Designing an antibody Fv against a bacterial zinc transporter

The target, a bacterial zinc transporter or one domain of it: MTNHEHSHNHDHSHSHTHEHSHEHSHEQGQEMTLEQKLTTLLSHWIGHNDSHKDNYLSWAGKAKDAGLIDMASFLEQAGSLSQEVTQKLEEALKQVKG

The starting Fv: VH: EVQLQQPGPVLVKPGPSVKISCKASGFTFTDYDMHWVKQSHGKSLEWIGLVYPSEGGAYYNQQFKGKATLTVDTSSSTAYMDLNSLTSEDSAVYYCTRHNYLLGLFDVWGTGTTVTVSS VL: QIVLTQSPALMAASPGEKVTITCSVSSSEIGNLLHWYQQKSETSPKPWIYGTSYLASGVPVRFSGSGSGTSYSLTISSMEAEDAATYYCQQTLKRPYTFGGGTKLEIK

The two are predicted to dock like this:
């Protein structure tokens, strides 16, 4: 909520209005709620984090093929931890969905 | 001012490949994911995949794995899509587009490149 | 993948009529991550509505978006000739991101 200007000083969501003498001046209608922002960010973070996981696992395979067994093991662990991060983000997303 | 510029129409024969550029201007290229979308004549929009300019990594819709290769050149703020093994089914308009991860939508679209593959 | 089905595929409206276009989502729940684009002949899609209900910059206030669960809509309170276009819904909850098949809206 930082870069839009005007008119709000933010608190969060309330409103009033409606609509109809000046139905175009709705602070709430001009900015996503915190819940909507978190939903949007969680969807993005889940996708991006899965791409990181895939990259770690892909390079673990290459390291193993090159005989770098300890390096490969740590990359596989990084992949496993990244999967757990994704699971927590998915759980958080379930709590915000409305 | 925020723009994604793509080349004009291209006519190609089946078999070889084509590489389509997407030049970004008016924003910090590495702050946004770059996506590609195919629009076949008379058909809906199909998401091809994305590339992360800050890392260079790409993610593909399964339908386009092996068909498209997505890359970036951050020094020139340009994304690229390479389509290989061209057939008439690849004839379409191809867009690059910027994903605004705070708003969720694709908020800037390229000018589009029409690819016509004819035998 | 999450399937979006738009209805109707084609419609026409006279100036001043209320228009409603729907986007049905398959068994997945996409929350607020449903967006709309306007596309006129031979131009790129334009952002129109994001996050289900927020108007993109420059979009006239006669447009609105709503929905939840598996049913979302774009509404024009009073049709104008410049609103004739094809409208596409999109979800960005899960990759692959998917679009509806489009609704072509014509002016009568």
């Amino acid at each position: 909520m930082t870069n839009h200007e005007h008119s709000h000083n933010h608190d969060h969501s309330h409103s009033h209005t409606h609509e109809h003498s000046h139905e175009h001046s709705h602070e709430q209608g001009q900015e996503m709620t915190l819940e909507q922002k978190l939903t949007t960010l969680l969807s993005h973070w889940i996708g991006h984090n899965d791409s990181h996981k895939d990259n770690y696992l892909s390079w673990a395979g290459k390291a193993k093929d090159a005989g770098l067994i300890d390096m490969a093991s740590f990359l596989e662990q990084a992949g496993s931890l990244s999967q757990e991060v994704t699971q927590k983000l998915e759980e958080a997303l379930k709590q915000v969905k409305g | 001012e925020v723009q994604l510029q793509q080349p004009g129409p291209v006519l190609v024969k089946p078999g070889p490949s084509v590489k389509i550029s997407c030049k970004a201007s008016g924003f910090t290229f590495t702050d946004y994911d770059m996506h590609w979308v195919k629009q076949s004549h008379g058909k809906s929009l199909e998401w091809i995949g994305l590339v992360y300019p800050s890392e260079g990594g790409a993610y593909y819709n399964q339908q386009f794995k092996g068909k498209a290769t997505l890359t970036v050149d951050t020094s020139s703020s340009t994304a690229y899509m390479d389509l290989n093994s061209l057939t008439s089914e690849d004839s379409a308009v191809y867009y690059c587009t910027r994903h605004n991860y705070l708003l969720g939508l694709f908020d800037v679209w390229g000018t589009g490149t029409t690819v016509t593959v004819s035998s | 993948q999450i399937v979006l089905t738009q209805s109707p595929a084609l419609m026409a409206a006279s100036p001043g009529e209320k228009v409603t276009i729907t986007c049905s989502v398959s068994s997945s729940e996409i929350g607020n991550l449903l967006h709309w684009y306007q596309q006129k002949s031979e131009t790129s899609p334009k952002p129109w509505i994001y996050g289900t209900s927020y108007l993109a910059s420059g979009v006239p206030v006669r447009f609105s978006g709503s929905g939840s669960g598996t049913s979302y809509s774009l509404t024009i309170s009073s049709m104008e000739a410049e609103d004739a276009a094809t409208y596409y819904c999109q979800q960005t909850l899960k990759r692959p991101y998917t679009f509806g098949g489009g609704t072509k809206l014509e002016i009568k």

Numbering is sequential along each chain. Antibody residues are marked VH or VL, and unmarked residues belong to the target. The site runs mainly from a loop at Q28 to T33 along a helical stretch from Q36 to N55. VL covers the loop and early turns, VH CDR-H3 meets L41 and H44, and VH CDR-H2 lies near H48 and S51. All structures and changes in binding here are computational predictions, unconfirmed by measurement.

1. Problem: The starting design is the current lead. What follows from VH Y101F + VL Y50R + VL R95S? Solution: Predicted binding is much weaker. In the lead, VH Y101 rests against L41 and H44, framework residue VL Y50 meets M32, and VL R95 hydrogen-bonds to S51 and the G47 backbone. The candidate cannot be placed reliably, and no single swap can be blamed.

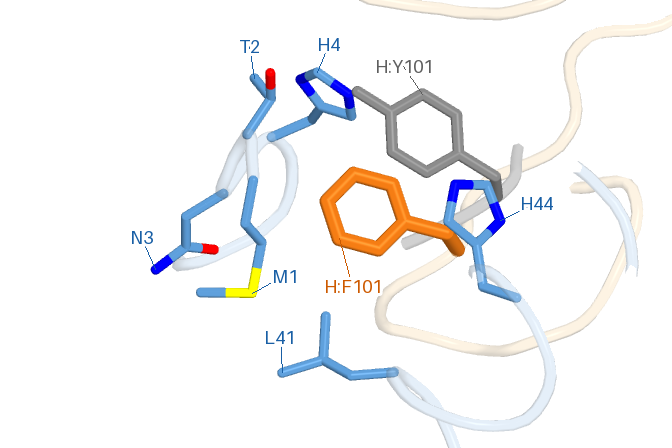
VH Y101F near L41 and H44, with the old side chain gray, the new one orange and target residues blue. Here and below, any dashes link polar atoms that lie close in one sampled model; the description keeps to bonds found in a majority of the models.

2. Problem: How does VH Y52D+E55T+L102T fare? Solution: It gives a predicted loss. The lead's VH Y52 lies against H48 and S51, VH E55 hydrogen-bonds to H48 and H52, and VH L102 touches L41. Smaller polar side chains may cover the helix less well, though their new contacts are uncertain.

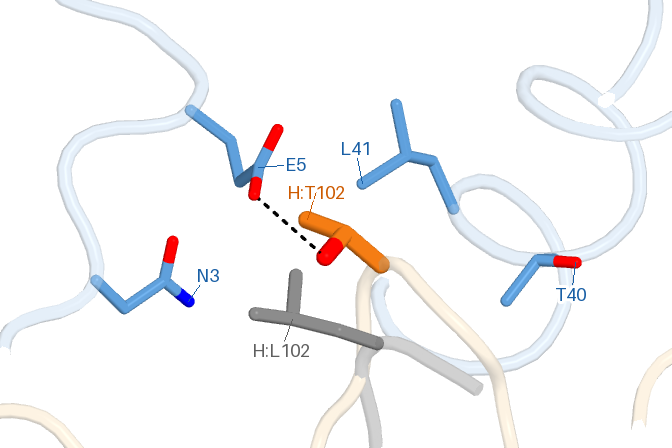
VH L102T beside target T40 and L41.

3. Problem: What does VL Y54N do in CDR-L2? Solution: It is predicted to destabilize the complex greatly. The tyrosine lies across E31, M32 and Q36, hydrogen-bonding to Q36 and the E31 backbone. No dependable pose emerges for asparagine, which can form hydrogen bonds but is probably too short to bridge loop and helix.

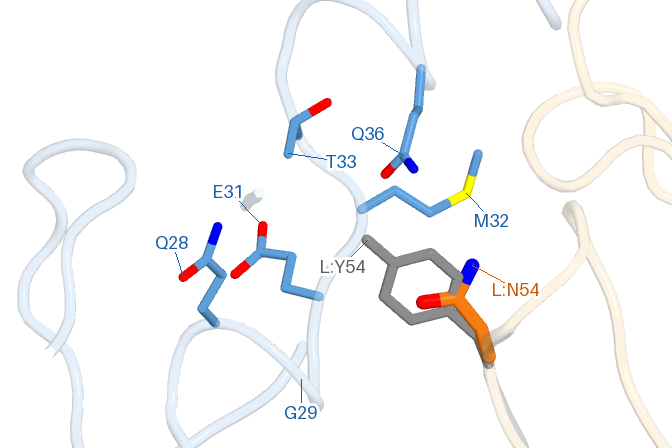
VL Y54N overlaid on the earlier pose, with target E31, M32 and Q36.

4. Problem: What happens with VH Y52N alone, in CDR-H2? Solution: The swap is computed to be unfavorable. It removes the ring that covers H48 and S51. The resulting arrangement is uncertain, but a small amide plausibly offers the target histidine less surface than an aromatic ring does.

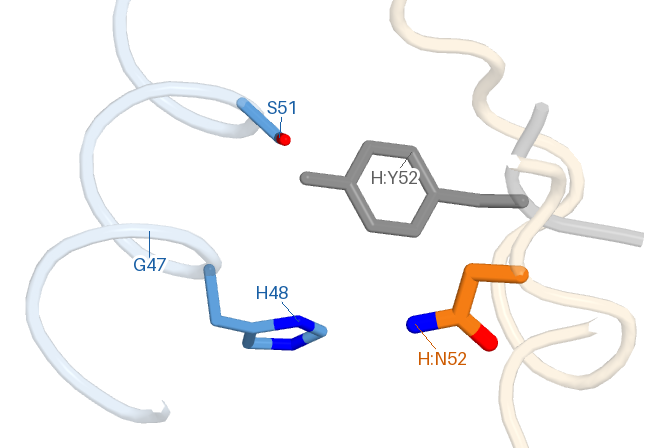
VH Y52N with target G47, H48 and S51.

5. Problem: How does VL L33I+Y54K compare with the current lead? Solution: Predicted binding is about the same, so the lead stays. In a shifted pose, VL I33 keeps leucine's contacts with T39 and T40 and adds M32 and Q36. VL K54 still touches E31 and M32 but lacks tyrosine's hydrogen bonds. Other contacts come and go, and the gains may simply offset the losses.

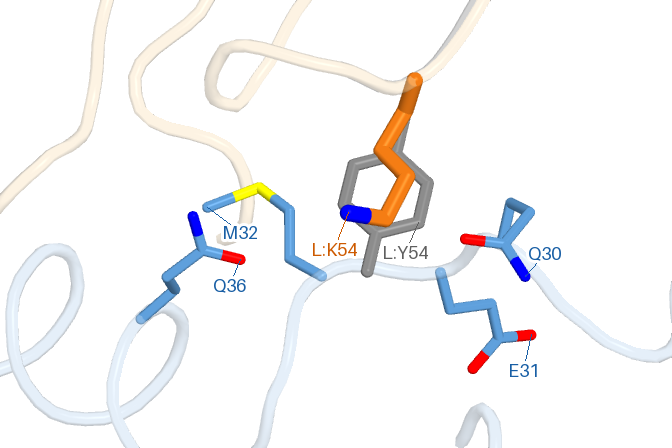
VL Y54K near target E31, M32 and Q36, with the old binder overlaid on the new pose.

6. Problem: What comes of VH L102F + VL Y50L? Solution: Predicted binding is weaker. The lead pairs VH L102 with L41 and VL Y50 with M32. Both replacements are hydrophobic, so shape may matter at these nonpolar contacts, but the candidate has no trustworthy pose and the two effects cannot be separated.

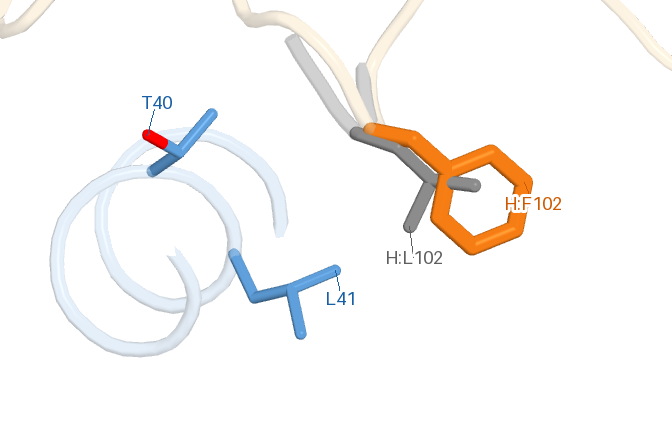
VH L102F overlaid on the earlier pose, beside target T40 and L41.

7. Problem: Where does VH D33E + VH L102H + VL Y54R leave the design? Solution: Predicted binding is essentially unchanged, and the swaps are not kept. The pose shifts, and the longer VH E33 turns a glancing contact with H44 into a hydrogen bond. VL R54 hydrogen-bonds to Q36 and the backbone of G29 and E31, suggesting that a long side chain can stand in for tyrosine. However, VH H102 gives up L41, and VL Y50 loses M32.

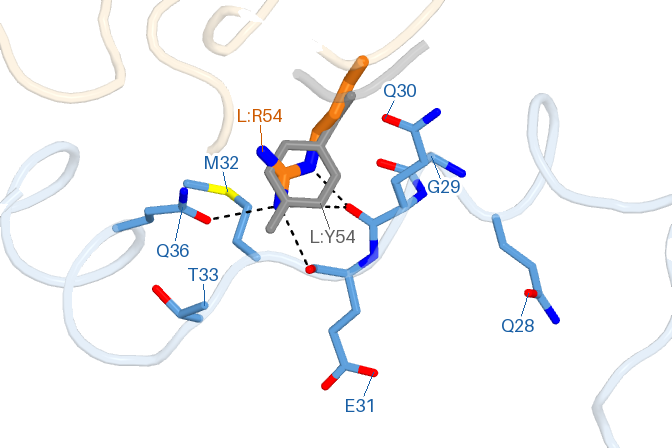
VL Y54R among target G29, Q30, E31, M32 and Q36.

8. Problem: What is the effect of VH E55K in CDR-H2? Solution: A large predicted loss follows. Glutamate hydrogen-bonds to H48 and H52, whereas lysine's charged amine cannot accept such bonds. A long, positive side chain may suit these histidines poorly, although the modelled placement is too doubtful to show this.

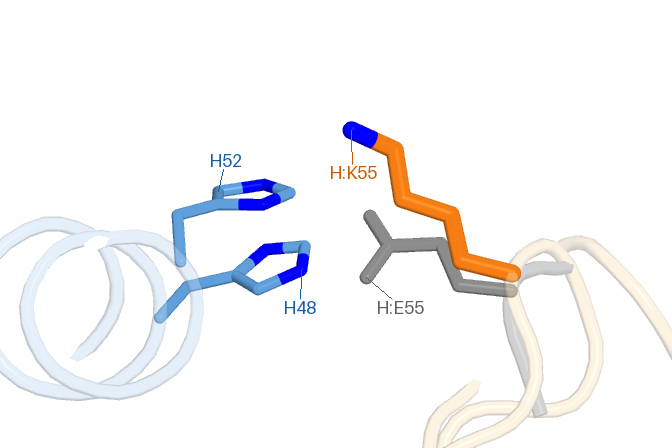
VH E55K overlaid on the earlier pose, with target H48 and H52.

9. Problem: What about VH L102M + VL L33S + VL Y54H? Solution: The combination is computed to be unfavorable. It alters the residues facing L41, the T39 and T40 pair, and the loop around E31, respectively. Serine and histidine offer less surface than the residues they replace, but with three swaps and no settled pose, the cause stays open.

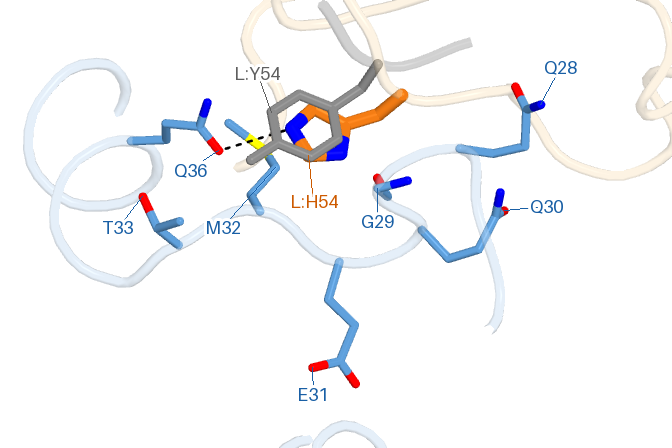
VL Y54H near target E31, M32 and Q36.

10. Problem: How does the complex respond to VH E55N+G57I? Solution: Predicted binding is stronger, and this candidate becomes the current lead. VH N55 hydrogen-bonds to S51 in place of glutamate's bonds to the histidines. Where glycine had no steady contact, VH I57 lies against S51, D54 and N55 of the target. The pose shifts: VH Y52 gains a hydrogen bond to the G47 backbone and VH Y59 to the backbone of D50 and S51, while VH Y101 leaves L41 and VL R95 leaves G47. A broader CDR-H2 footprint may explain the gain, though neither swap is isolated.

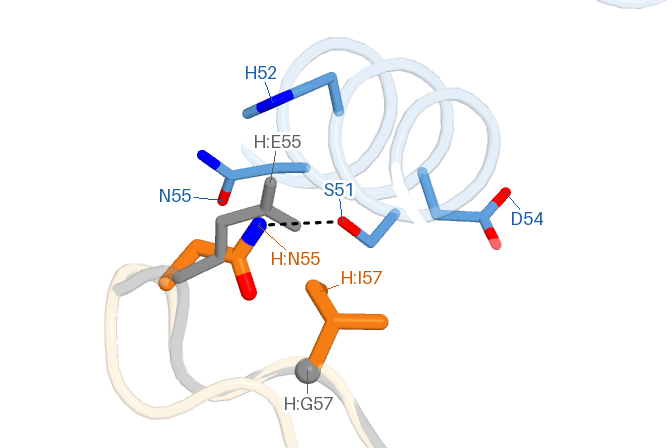
VH E55N+G57I with target S51, H52, D54 and N55, the old binder overlaid on the new pose.

11. Problem: What does VH H99R bring to CDR-H3? Solution: It is predicted to destabilize the complex. Histidine and arginine both merely graze H44. The pose shifts, but the contacts do not explain the loss.

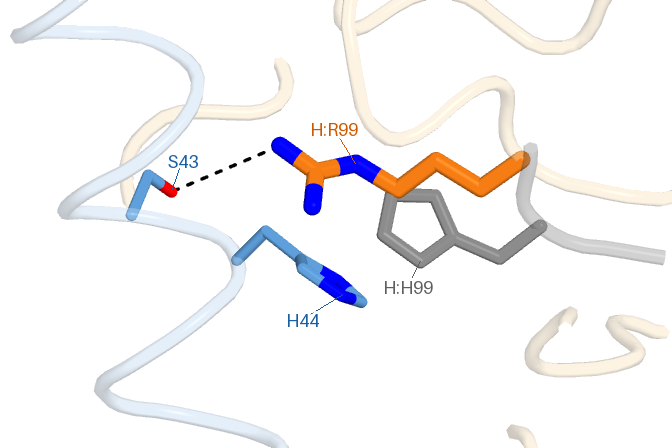
VH H99R beside target S43 and H44.

12. Problem: How does VH Y59D + VH L103G + VL I30G turn out? Solution: Predicted binding is far weaker. In the lead, VH Y59 hydrogen-bonds to D54 and the backbone of D50 and S51, VH L103 only brushes M32 and T40, and VL I30 has no lasting target contact. Aspartate might repel D50 and D54, and the glycines might loosen their loops, but there is no reliable structure to support either idea.

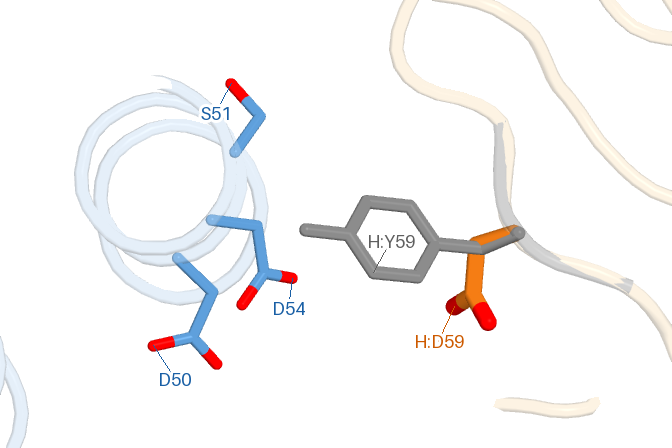
VH Y59D overlaid on the earlier pose, with target D50, S51 and D54.

13. Problem: What results from VH Y101P in CDR-H3? Solution: There is a predicted gain, and the swap joins the current lead. Tyrosine touched H4 and H44, while proline keeps only H44. Elsewhere, VH H99 settles against H44 and VH N55 against target N55. Proline restricts the backbone, so it may hold the loop in a shape that fits the helix.

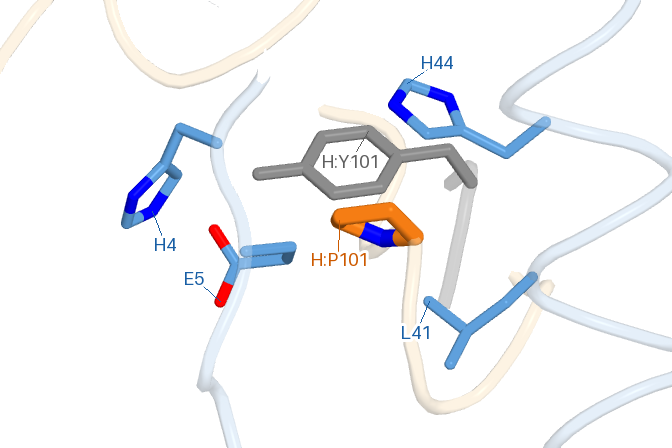
VH Y101P with target H4, E5, L41 and H44.

14. Problem: What does VH Y52D+I57Y+L102T do to this lead? Solution: It is computed to be strongly unfavorable. VH Y52 now hydrogen-bonds to the backbone of G47 and H48, VH I57 covers S51, D54 and N55, and VH L102 meets L41. The candidate's own contacts are unresolved. Two of these swaps also appeared in candidate 2, but neither candidate separates their effects.

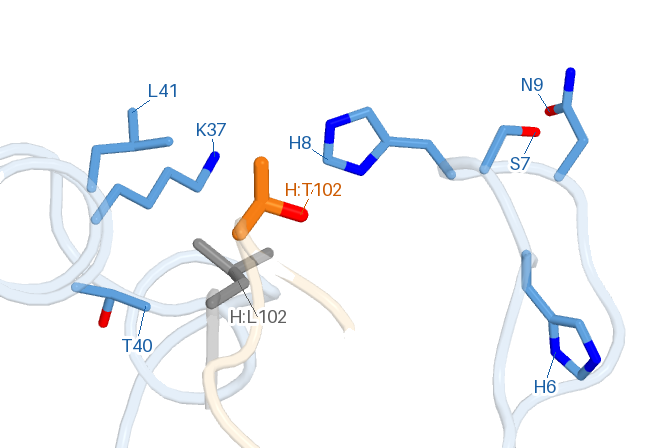
VH L102T near target K37, T40 and L41.

15. Problem: How does VH I57H perform alone? Solution: The predicted loss is large. Histidine touches target D54 and N55 and hydrogen-bonds to the latter's side chain and backbone, but it loses S51. As the pose shifts, VH Y59 also loses its bonds to the backbone of D50 and S51. New hydrogen bonds apparently need not repay the disturbance of a neighbor.

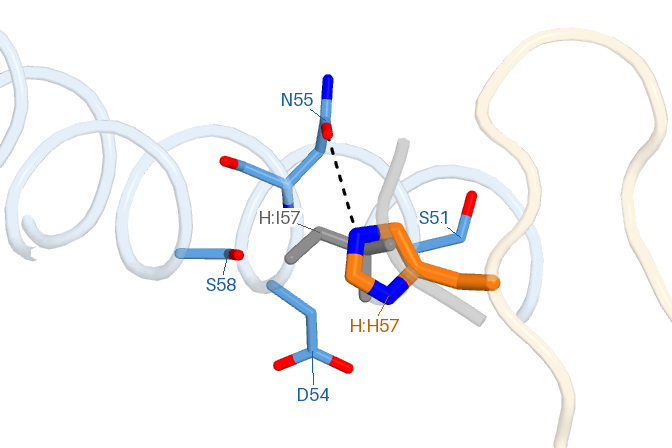
VH I57H with target S51, D54, N55 and S58.

16. Problem: What is the outcome of VH L102M + VL T52I + VL Y97F? Solution: The set is predicted to stabilize the complex, and all three swaps are kept. VH M102 meets L41 as leucine did, and neither VL position, in CDR-L2 and CDR-L3, steadily contacts the target before or after. VL N32 gains a contact with T39. These small differences do not clearly explain the gain, and no one swap earns the credit.

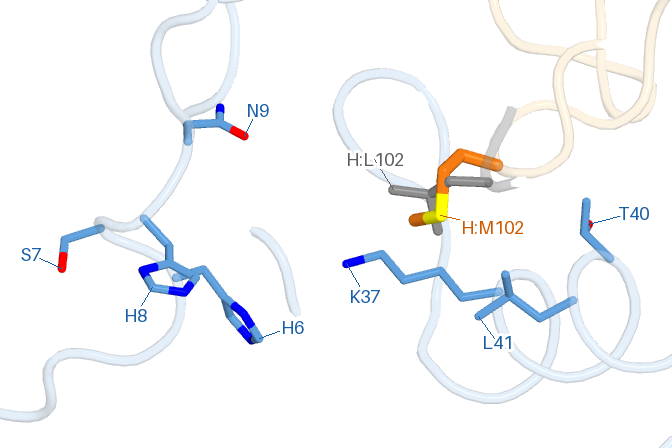
VH L102M near target K37, T40 and L41.

Candidate 16 is the best design overall, carrying VH E55N+G57I+Y101P+L102M and VL T52I+Y97F. Its predicted binding is much stronger than that of the start, with moderate confidence in the modelled interface.

Its sequence: VH: EVQLQQPGPVLVKPGPSVKISCKASGFTFTDYDMHWVKQSHGKSLEWIGLVYPSNGIAYYNQQFKGKATLTVDTSSSTAYMDLNSLTSEDSAVYYCTRHNPMLGLFDVWGTGTTVTVSS VL: QIVLTQSPALMAASPGEKVTITCSVSSSEIGNLLHWYQQKSETSPKPWIYGISYLASGVPVRFSGSGSGTSYSLTISSMEAEDAATYYCQQTLKRPFTFGGGTKLEIK

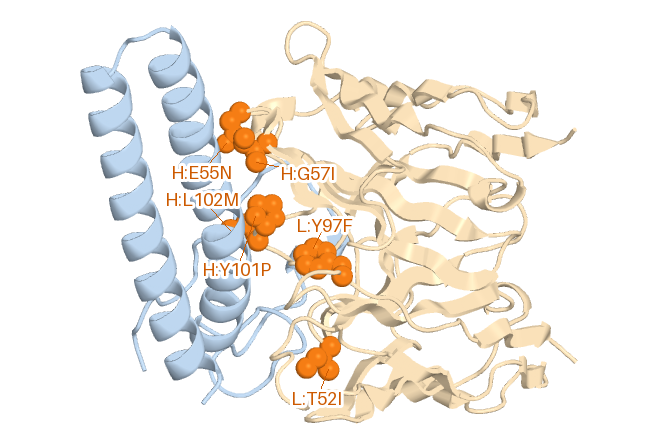
The whole final complex, with the target pale blue, the binder pale orange and side chains that differ from the start as orange spheres.

Against this target, the predictions favor broad CDR-H2 coverage of the helix from G47 to N55. Tyrosines at VH 52 and 59 supply both surface and hydrogen bonds to the target backbone, alongside a small amide at VH 55 and a branched nonpolar side chain at VH 57. In CDR-H3, they favor VH H99 and P101 against H44, with leucine or methionine at VH 102 against L41. Toward the target loop, VL N32 and L33 hold T40, VL Y50 meets M32, and VL 54 appears to need reach: tyrosine serves, while lysine and arginine are tolerated in combination with other swaps.

The single swaps predicted to weaken binding argue against asparagine at VH 52 or VL 54, lysine at VH 55, histidine at VH 57 and arginine at VH 99. Aspartate at VH 52 or 59 and threonine at VH 102 also look best avoided, though that evidence comes only from combined swaps.